# An antibody Fv at the surface of acyl carrier protein

The starting design was an antibody Fv directed against the acyl carrier protein of Cedecea neteri.

Starting design: VH: EVQLVESGGGLVQPGGSLRLSCAASGFTINDYLMHWVRQAPGKGLEWVGWIFAEIDITDYADSVKGRFTISADTSKNTAYLQMNSLRAEDTAVYYCARNEDALQYWGQGTLVTVSS VL: DIQMTQSPSSLSASVGDRVTITCRASQDIKKYLAWYQQKPGKAPKLLIYSRDKLQSGVPSRFSGSGSGTDFTLTISSLQPEDFATYYCQQYKRNPFTFGQGTKVEIK

Target: MYAKLYTAIANTIADAKDLSLEDVTEETTLSELELDSLDYVEITVLVKREFGITINFAKSVKSTDITLKEFCSSILSV

Predicted complex (target, then binder):
């Protein structure tokens, strides 16, 4: 579950931000990626469509200083 | 069974206001990115903005920022376009559309005419 | 903003012809390109999304191709119902932008 979720989110971010996948890592913070409102919507739609999960941003993103690993782990946390 | 129906178009003077509605059926609007797209008579398509009601986010084209507001009433499964400070160049057929990868479903459109 | 430039602006063709329409983006939009068909007095209809994926219910004579900045819509054998205006659209970044349209007319 985690590996598939991370890969899907990382691919989406890399495509949206014109980054190579090697530049998008589990240790990369959300702030370093400079995500905008469209990026967050696209991630939300992807995660709901592919994984059946509705992201709770208030719970999952308390600060944009969190890493992609922390973000993905929070999505899977009940 | 997915259907979108726009309403509320009409004739309005410059500086006036008008609210368009986009009534959706066959799906829940807050599950999708809902767009407004307009087309001036004899012209091409222009994106106006979108709403993603699930996380309460909107965005707009620069030509309408500050004058137009997109909202949704999820209890009525309806999106709205509030248009203020209307100008002659806002004259167009206004479509709402549901987004997945692209704009898969469109309403029939509603005409807004801004004229003295 | 990403500008989308279609070519040609119009064309005349006969039933059975192979028709190609091109669309150029001012920046790399990867696969985030769609093609729409619009008939007079009607809403646009999605034909192709993600550059080359056929929307459900669209005849297989329509196909999309291209890369990065240069994209093509092909109608392999033009039918009477295909006389319409065609638009490309990028949806990689806000604002979403459309090409100016290509009108396909009967010769």
């Amino acid at each position: 579950m985690y590996a598939k979720l991370y890969t899907a989110i990382a691919n989406t971010i890399a495509d949206a931000k014109d980054l190579s996948l090697e530049d998008v890592t589990e240790e990369t913070t959300l702030s370093e990626l400079e995500l905008d409102s469209l990026d967050y919507v696209e991630i939300t739609v992807l995660v709901k469509r592919e994984f059946g999960i509705t992201i709770n941003f208030a719970k999952s993103v308390k600060s944009t200083d969190i890493t992609l690993k922390e973000f993905c782990s929070s999505i899977l946390s009940v | 069974e997915v259907q979108l129906v726009e309403s509320g178009g009409g004739l309005v003077q410059p500086g006036g206001s008008l609210r368009l509605s986009c009534a959706a059926s066959g799906f829940t609007i807050n599950d999708y990115l809902m767009h407004w797209v307009r087309q001036a008579p004899g012209k091409g398509l222009e994106w106006v903005g979108w709403i993603f009601a699930e996380i309460d986010i909107t965005d707009y084209a620069d030509s309408v920022k500050g004058r137009f507001t997109i909202s949704a009433d999820t209890s009525k499964n309806t999106a709205y376009l509030q248009m203020n400070s209307l100008r002659a160049e806002d004259t167009a057929v206004y479509y709402c559309a549901r987004n997945e990868d692209a704009l898969q479903y469109w309403g029939q459109g509603t005409l807004v005419t801004v004229s003295s | 903003d990403i500008q989308m430039t279609q070519s040609p602006s119009s064309l005349s063709a006969s039933v059975g012809d192979r028709v190609t329409i091109t669309c150029r983006a001012s920046q790399d939009i990867k696969k985030y390109l769609a093609w729409y068909q619009q008939k007079p007095g009607k809403a646009p209809k999605l034909l192709i999304y993600s550059r080359d994926k056929l929307q459900s219910g669209v005849p297989s004579r329509f196909s999309g191709s291209g890369s990065g900045t240069d994209f093509t819509l092909t109608i392999s054998s033009l039918q009477p119902e295909d006389f319409a205006t065609y638009y490309c659209q990028q949806y990689k970044r806000n604002p979403f932008t459309f090409g100016q349209g290509t009108k396909v007319e009967i010769k």

Residues are numbered sequentially along each chain, and binder residues are marked heavy or light. All structures and outcomes were computed, and no affinity was measured.

Heavy L33, W50 and F52 and light F96 covered a largely hydrophobic target patch comprising S37, L38, V41, T44 and V45. Charged contacts flanked it: heavy D31 and E54 paired with target K48, light K30 with target D15, and light K92 and R93 with target D18. Each round mutated the best design so far, called the incumbent.

## The CDR3 loops and the edge of CDR-H2

Round 1 combined A to G at heavy position 102 with K to R at light position 92. The alanine had no stable target contact, while the lysine paired with target D18. The mutations were predicted to leave binding essentially unchanged and were not kept. Light R92 preserved the salt bridge and hydrogen bonded to the target D15 backbone, but light R93 approached target K17, a like charge that may have offset any gain.

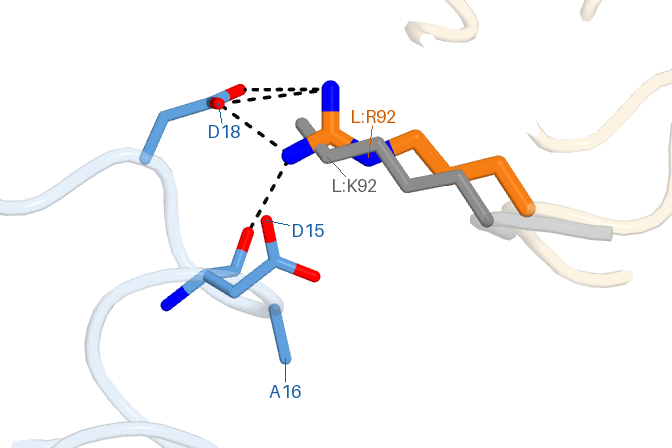
K to R at light position 92, with the old side chain gray, the new one orange and target D15, A16 and D18 blue. Each close-up shows one of several predicted models, with close polar atoms joined by dashes; the text counts only contacts that most of the models share.

Round 2 changed D to G at heavy position 59, where the aspartate grazed target S37. The computed verdict was destabilizing for binding, and the starting design stayed. No reliable pose emerged, so contacts could not explain the loss.

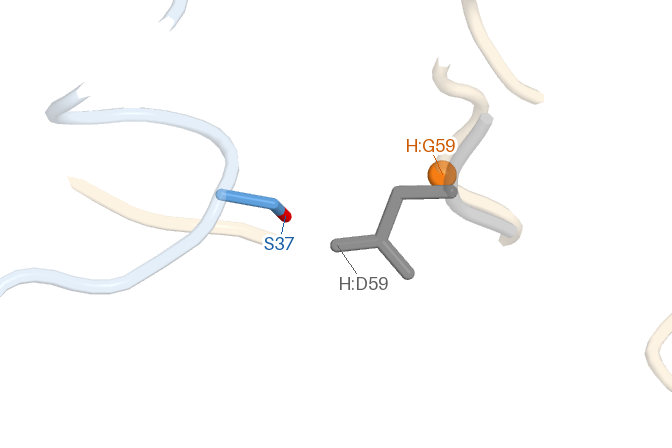
D to G at heavy position 59, with target S37.

## CDR-L1 and the target's acidic surface

Round 3 paired D to N at heavy position 101 with Y to F at light position 32. The aspartate had no lasting contact, whereas the tyrosine lay against target D15 and hydrogen bonded to it. Under these mutations, predicted binding was better, and the variant became the incumbent. Light F32 rested on target A16, while heavy N101 remained unengaged. The Fv shifted, bringing heavy L33 onto target V45 and heavy F52 onto target K48, and taking heavy W50 off target S37 and L38. Neither mutation could be credited alone.

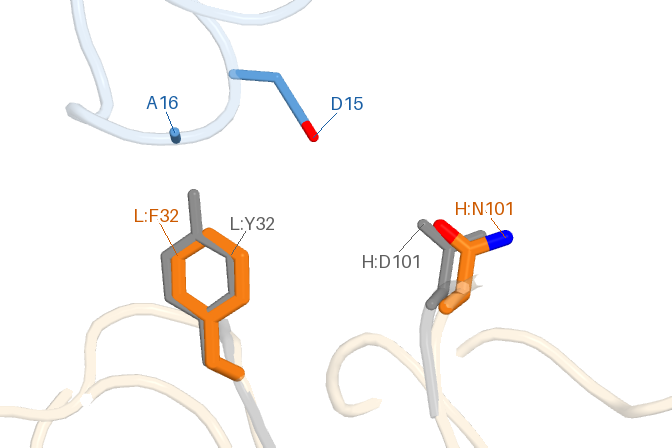
Y to F at light position 32 and D to N at heavy position 101, with target D15 and A16 and the old binder overlaid on the new pose.

Round 4 changed F to K at light position 32, replacing the ring that touched target A16. The effect on predicted binding was strongly favorable, and light K32 joined heavy N101 in the new incumbent. The lysine still touched target A16 and added a salt bridge to target E42, suggesting that its hydrocarbon stem substituted for the ring while its charged tip reached the acid. Heavy E100 also gained contact with target R49, and light K30 and K31 settled against target K17 and D18, respectively.

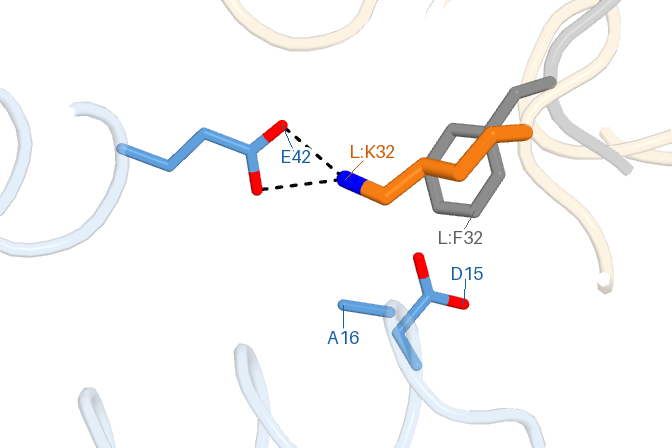
F to K at light position 32, with target D15, A16 and E42.

Round 5 introduced K to E at light position 31 and K to R at light position 92. Light K31 had bridged target D15 and D18, and light K92 had paired with target D36 near target K17. For modelled binding, the combination was very harmful, and it was discarded. The pose moved, light E31 lost contact, and light R92 turned to target D15, A16 and D18. Repulsion between the glutamate and the target's aspartates was a plausible cause.

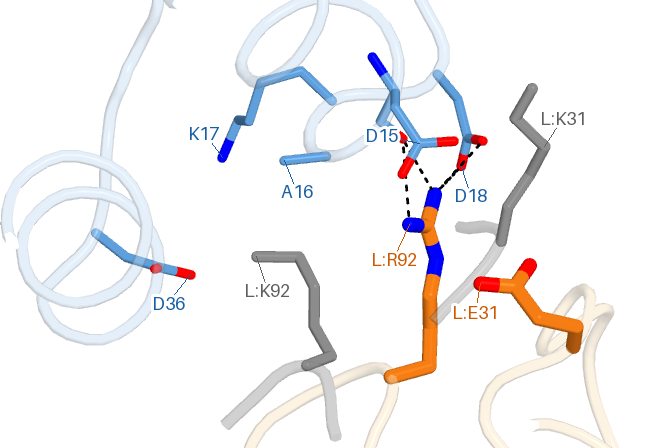
K to E at light position 31 and K to R at light position 92, with target D15, A16, K17, D18 and D36.

Round 6 made W to V at heavy position 50 and K to W at light position 30. The tryptophan had contacted target V41, and the lysine target K17 and D18. Versus the incumbent, this variant was predicted to be a much weaker binder and was dropped. Heavy V50 made no stable contact, light W30 lay on target A16 and K17, and light K31 lost its bridge to target D15. Either reduced hydrophobic coverage or disturbed charge pairing could have been responsible.

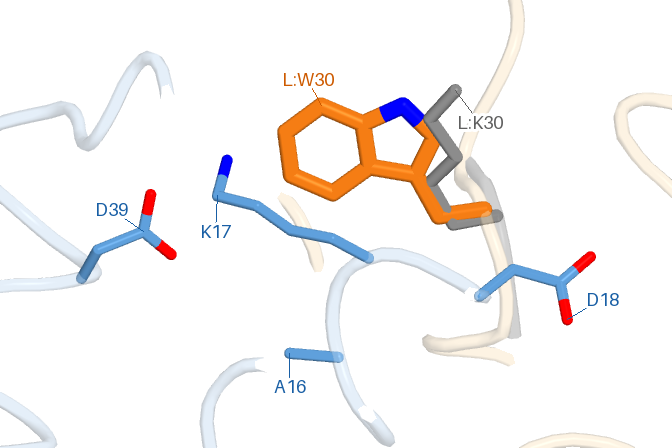
K to W at light position 30, with target A16, K17, D18 and D39.

Round 7 tested K to R at light position 92 alone, replacing the partner of target D36. Binding was expected to stay about the same, so the incumbent remained. The arginine bridged target D36 and D39 but still sat near the positive target K17. Its tolerance here pointed to light E31 as the main liability in round 5.

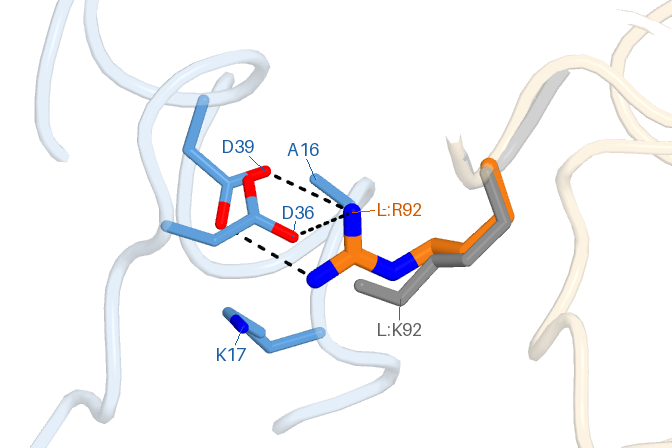
K to R at light position 92, with target A16, K17, D36 and D39.

Round 8 combined N to D at heavy position 101, which had no steady partner, with K to Y at light position 31, which paired with target D15 and D18. The computed verdict was strongly destabilizing for binding, and neither mutation was kept. Light Y31 offered only a hydrogen bond to target D15. The Fv slid toward its starting contacts, with heavy W50 back on target S37 and L38 and heavy D31 and Y32 no longer against target R49. The missing salt bridges probably contributed, although the mutations were not separated.

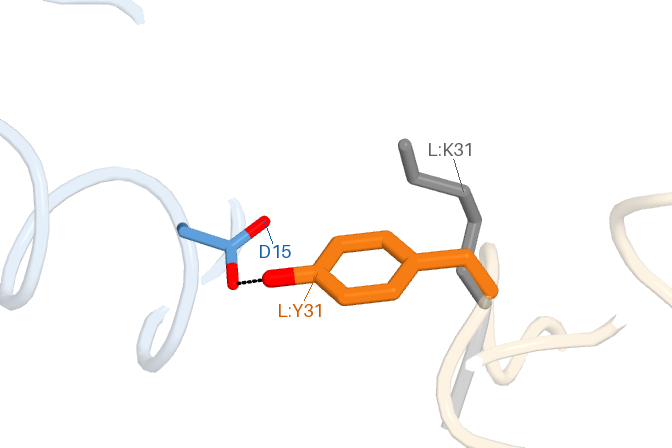
K to Y at light position 31, with target D15 and the old binder overlaid on the new pose.

## The target helix from L38 to R49

Round 9 introduced Y to P at heavy position 32 and S to W at light position 50. The tyrosine had leaned on target R49, and the serine had skimmed target D15. Under these mutations, predicted binding was far worse, and the incumbent stood. Neither new residue held a contact, and the pose shifted. Proline may have distorted CDR-H1 besides removing the ring, or the bulky tryptophan may have fitted poorly.

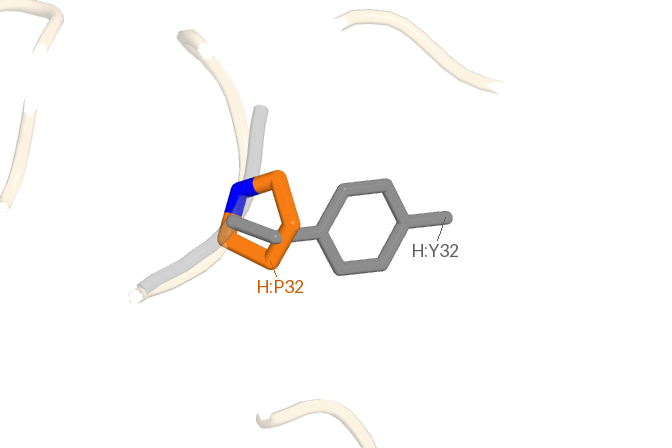
Y to P at heavy position 32, with the old binder overlaid on the new pose.

Round 10 changed N to S at light position 94, at the fringe of target L38. The effect on predicted binding was detrimental, so the asparagine stayed. Serine made similarly marginal contact, and the contacts did not account for the decline.

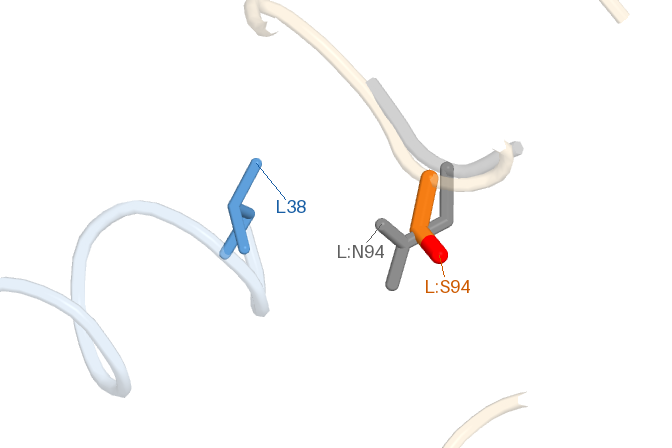
N to S at light position 94, with target L38.

Round 11 made Y to R at heavy position 32 and F to L at heavy position 52. The tyrosine had touched target R49, and the phenylalanine had spanned target T44, V45 and K48. For modelled binding, the pair was very harmful and was rejected. In a shifted pose, heavy R32 had no stable partner and heavy L52 touched target V41 and T44. Repulsion from target R49 and the smaller surface of leucine were both possible causes.

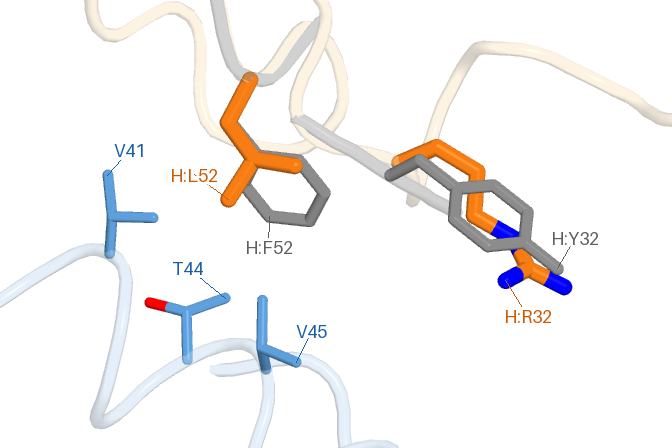
Y to R at heavy position 32 and F to L at heavy position 52, with target V41, T44 and V45 and the old binder overlaid on the new pose.

Round 12 paired Y to S at heavy position 32, beside target R49, with L to F at heavy position 33, over target V41 and V45. Versus the incumbent, the variant was predicted to bind much more weakly and was set aside. Heavy S32 lost contact, while heavy F33 lay on target L38 and V41 as the Fv moved. Every replacement of heavy Y32 had loosened contact with target R49, suggesting a role for the ring, but each came with a second mutation.

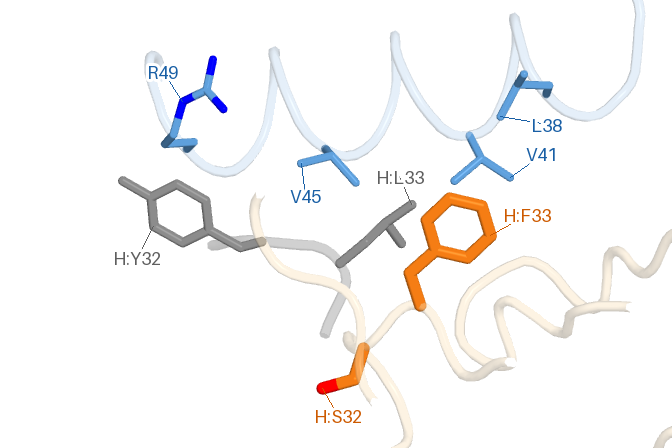
Y to S at heavy position 32 and L to F at heavy position 33, with target L38, V41, V45 and R49.

## The CDR1 loops and their neighbors

Round 13 combined N to D at heavy position 101, which lacked a stable contact, with K to D at light position 31, the partner of target D15 and D18. The mutations were predicted to weaken binding greatly and were not retained. Neither aspartate engaged the target, and the pose shifted, consistent with repulsion from its acidic surface.

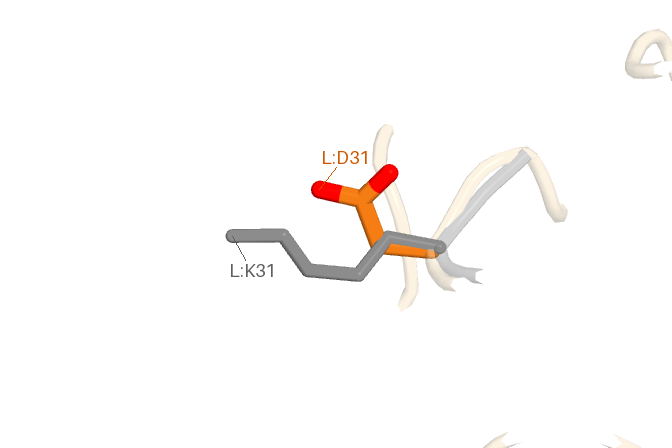
K to D at light position 31, with the old binder overlaid on the new pose.

Round 14 introduced K to L at light position 31 and F to P at light position 96. The lysine had bridged target D15 and D18, and the phenylalanine had covered target L38. The computed verdict was strongly destabilizing for binding, leaving the incumbent in place. Light L31 touched target D18 without pairing charges, light P96 held no contact, and light K92 lost its bridge to target D36. Either mutation could have driven the loss.

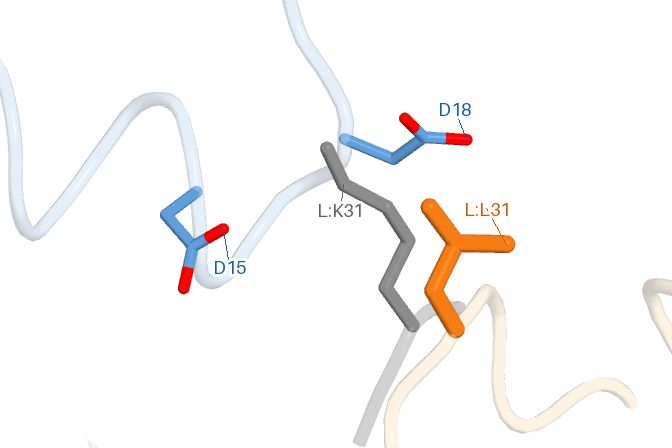
K to L at light position 31, with target D15 and D18.

Round 15 tested K to D at light position 31 alone, again replacing the bridge to target D15 and D18. Under this mutation, predicted binding was far worse, and the lysine stayed. The aspartate found no partner, and the Fv shifted, pulling heavy D31 and Y32 off their seat against target R49. Charge reversal here was thus sufficient for a large loss, suggesting that light K31 helped hold the whole pose.

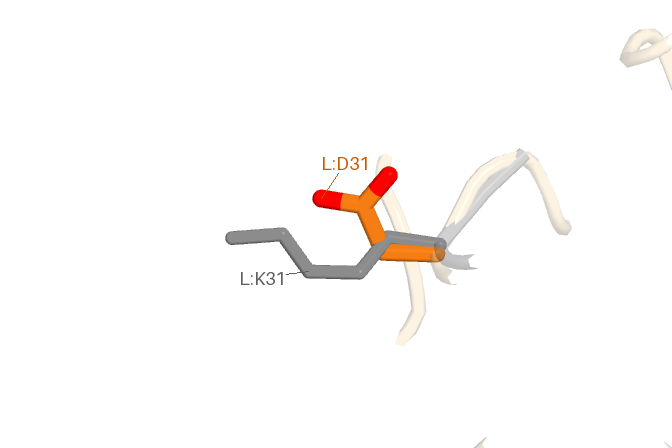
K to D at light position 31, with the old binder superimposed on the new pose.

Round 16 changed T to S at heavy position 28, which had no persistent target contact. The effect on predicted binding was about neutral, and the incumbent was retained. Serine was equally unengaged, so the lost methyl group probably mattered little.

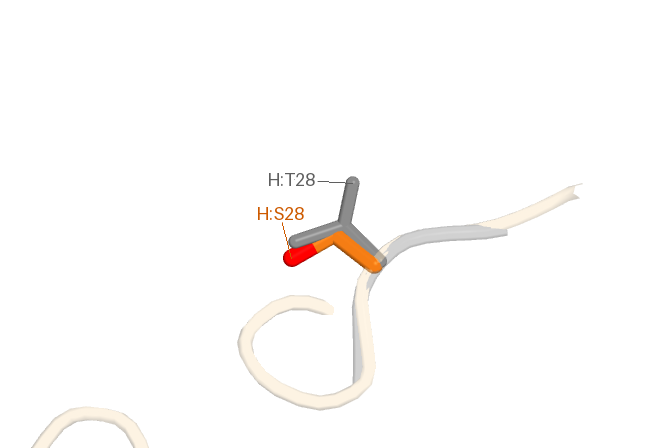
T to S at heavy position 28.

## The whole interface

The best design came from round 4 and carried D to N at heavy position 101 and, overall, Y to K at light position 32. It was predicted to bind far better than the start, with moderate confidence in the modelled interface.

Final design: VH: EVQLVESGGGLVQPGGSLRLSCAASGFTINDYLMHWVRQAPGKGLEWVGWIFAEIDITDYADSVKGRFTISADTSKNTAYLQMNSLRAEDTAVYYCARNENALQYWGQGTLVTVSS VL: DIQMTQSPSSLSASVGDRVTITCRASQDIKKKLAWYQQKPGKAPKLLIYSRDKLQSGVPSRFSGSGSGTDFTLTISSLQPEDFATYYCQQYKRNPFTFGQGTKVEIK

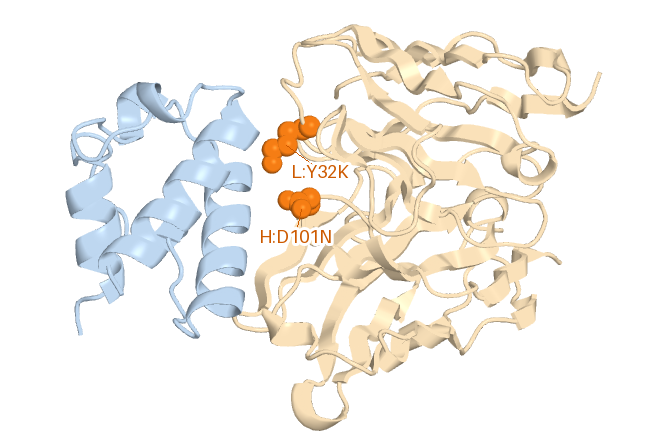
The final complex, with the target pale blue, the binder pale orange and side chains that differ from the start as orange spheres.

The predictions favored positive light-chain side chains facing the target's acids. The evidence was clearest for lysine at light position 31, against target D15 and D18, and at light position 32, against target E42. Light K53 also paired with target D15, and either lysine or arginine suited light position 92 near target D36.

Along the target helix, the predictions favored leucine at heavy position 33 and aromatic rings at heavy positions 50 and 52 and light position 96, covering target L38, V41, T44 and V45. Acidic heavy D31 and aromatic heavy Y32 met target K48 and R49. These preferences were less certain, resting on modelled contacts and paired mutations.

The predictions argued most clearly against an acid at light position 31. They also disfavored combinations that removed that lysine or the interface's aromatic rings, as well as glycine at heavy position 59 and serine at light position 94, even though those two positions scarcely met the target.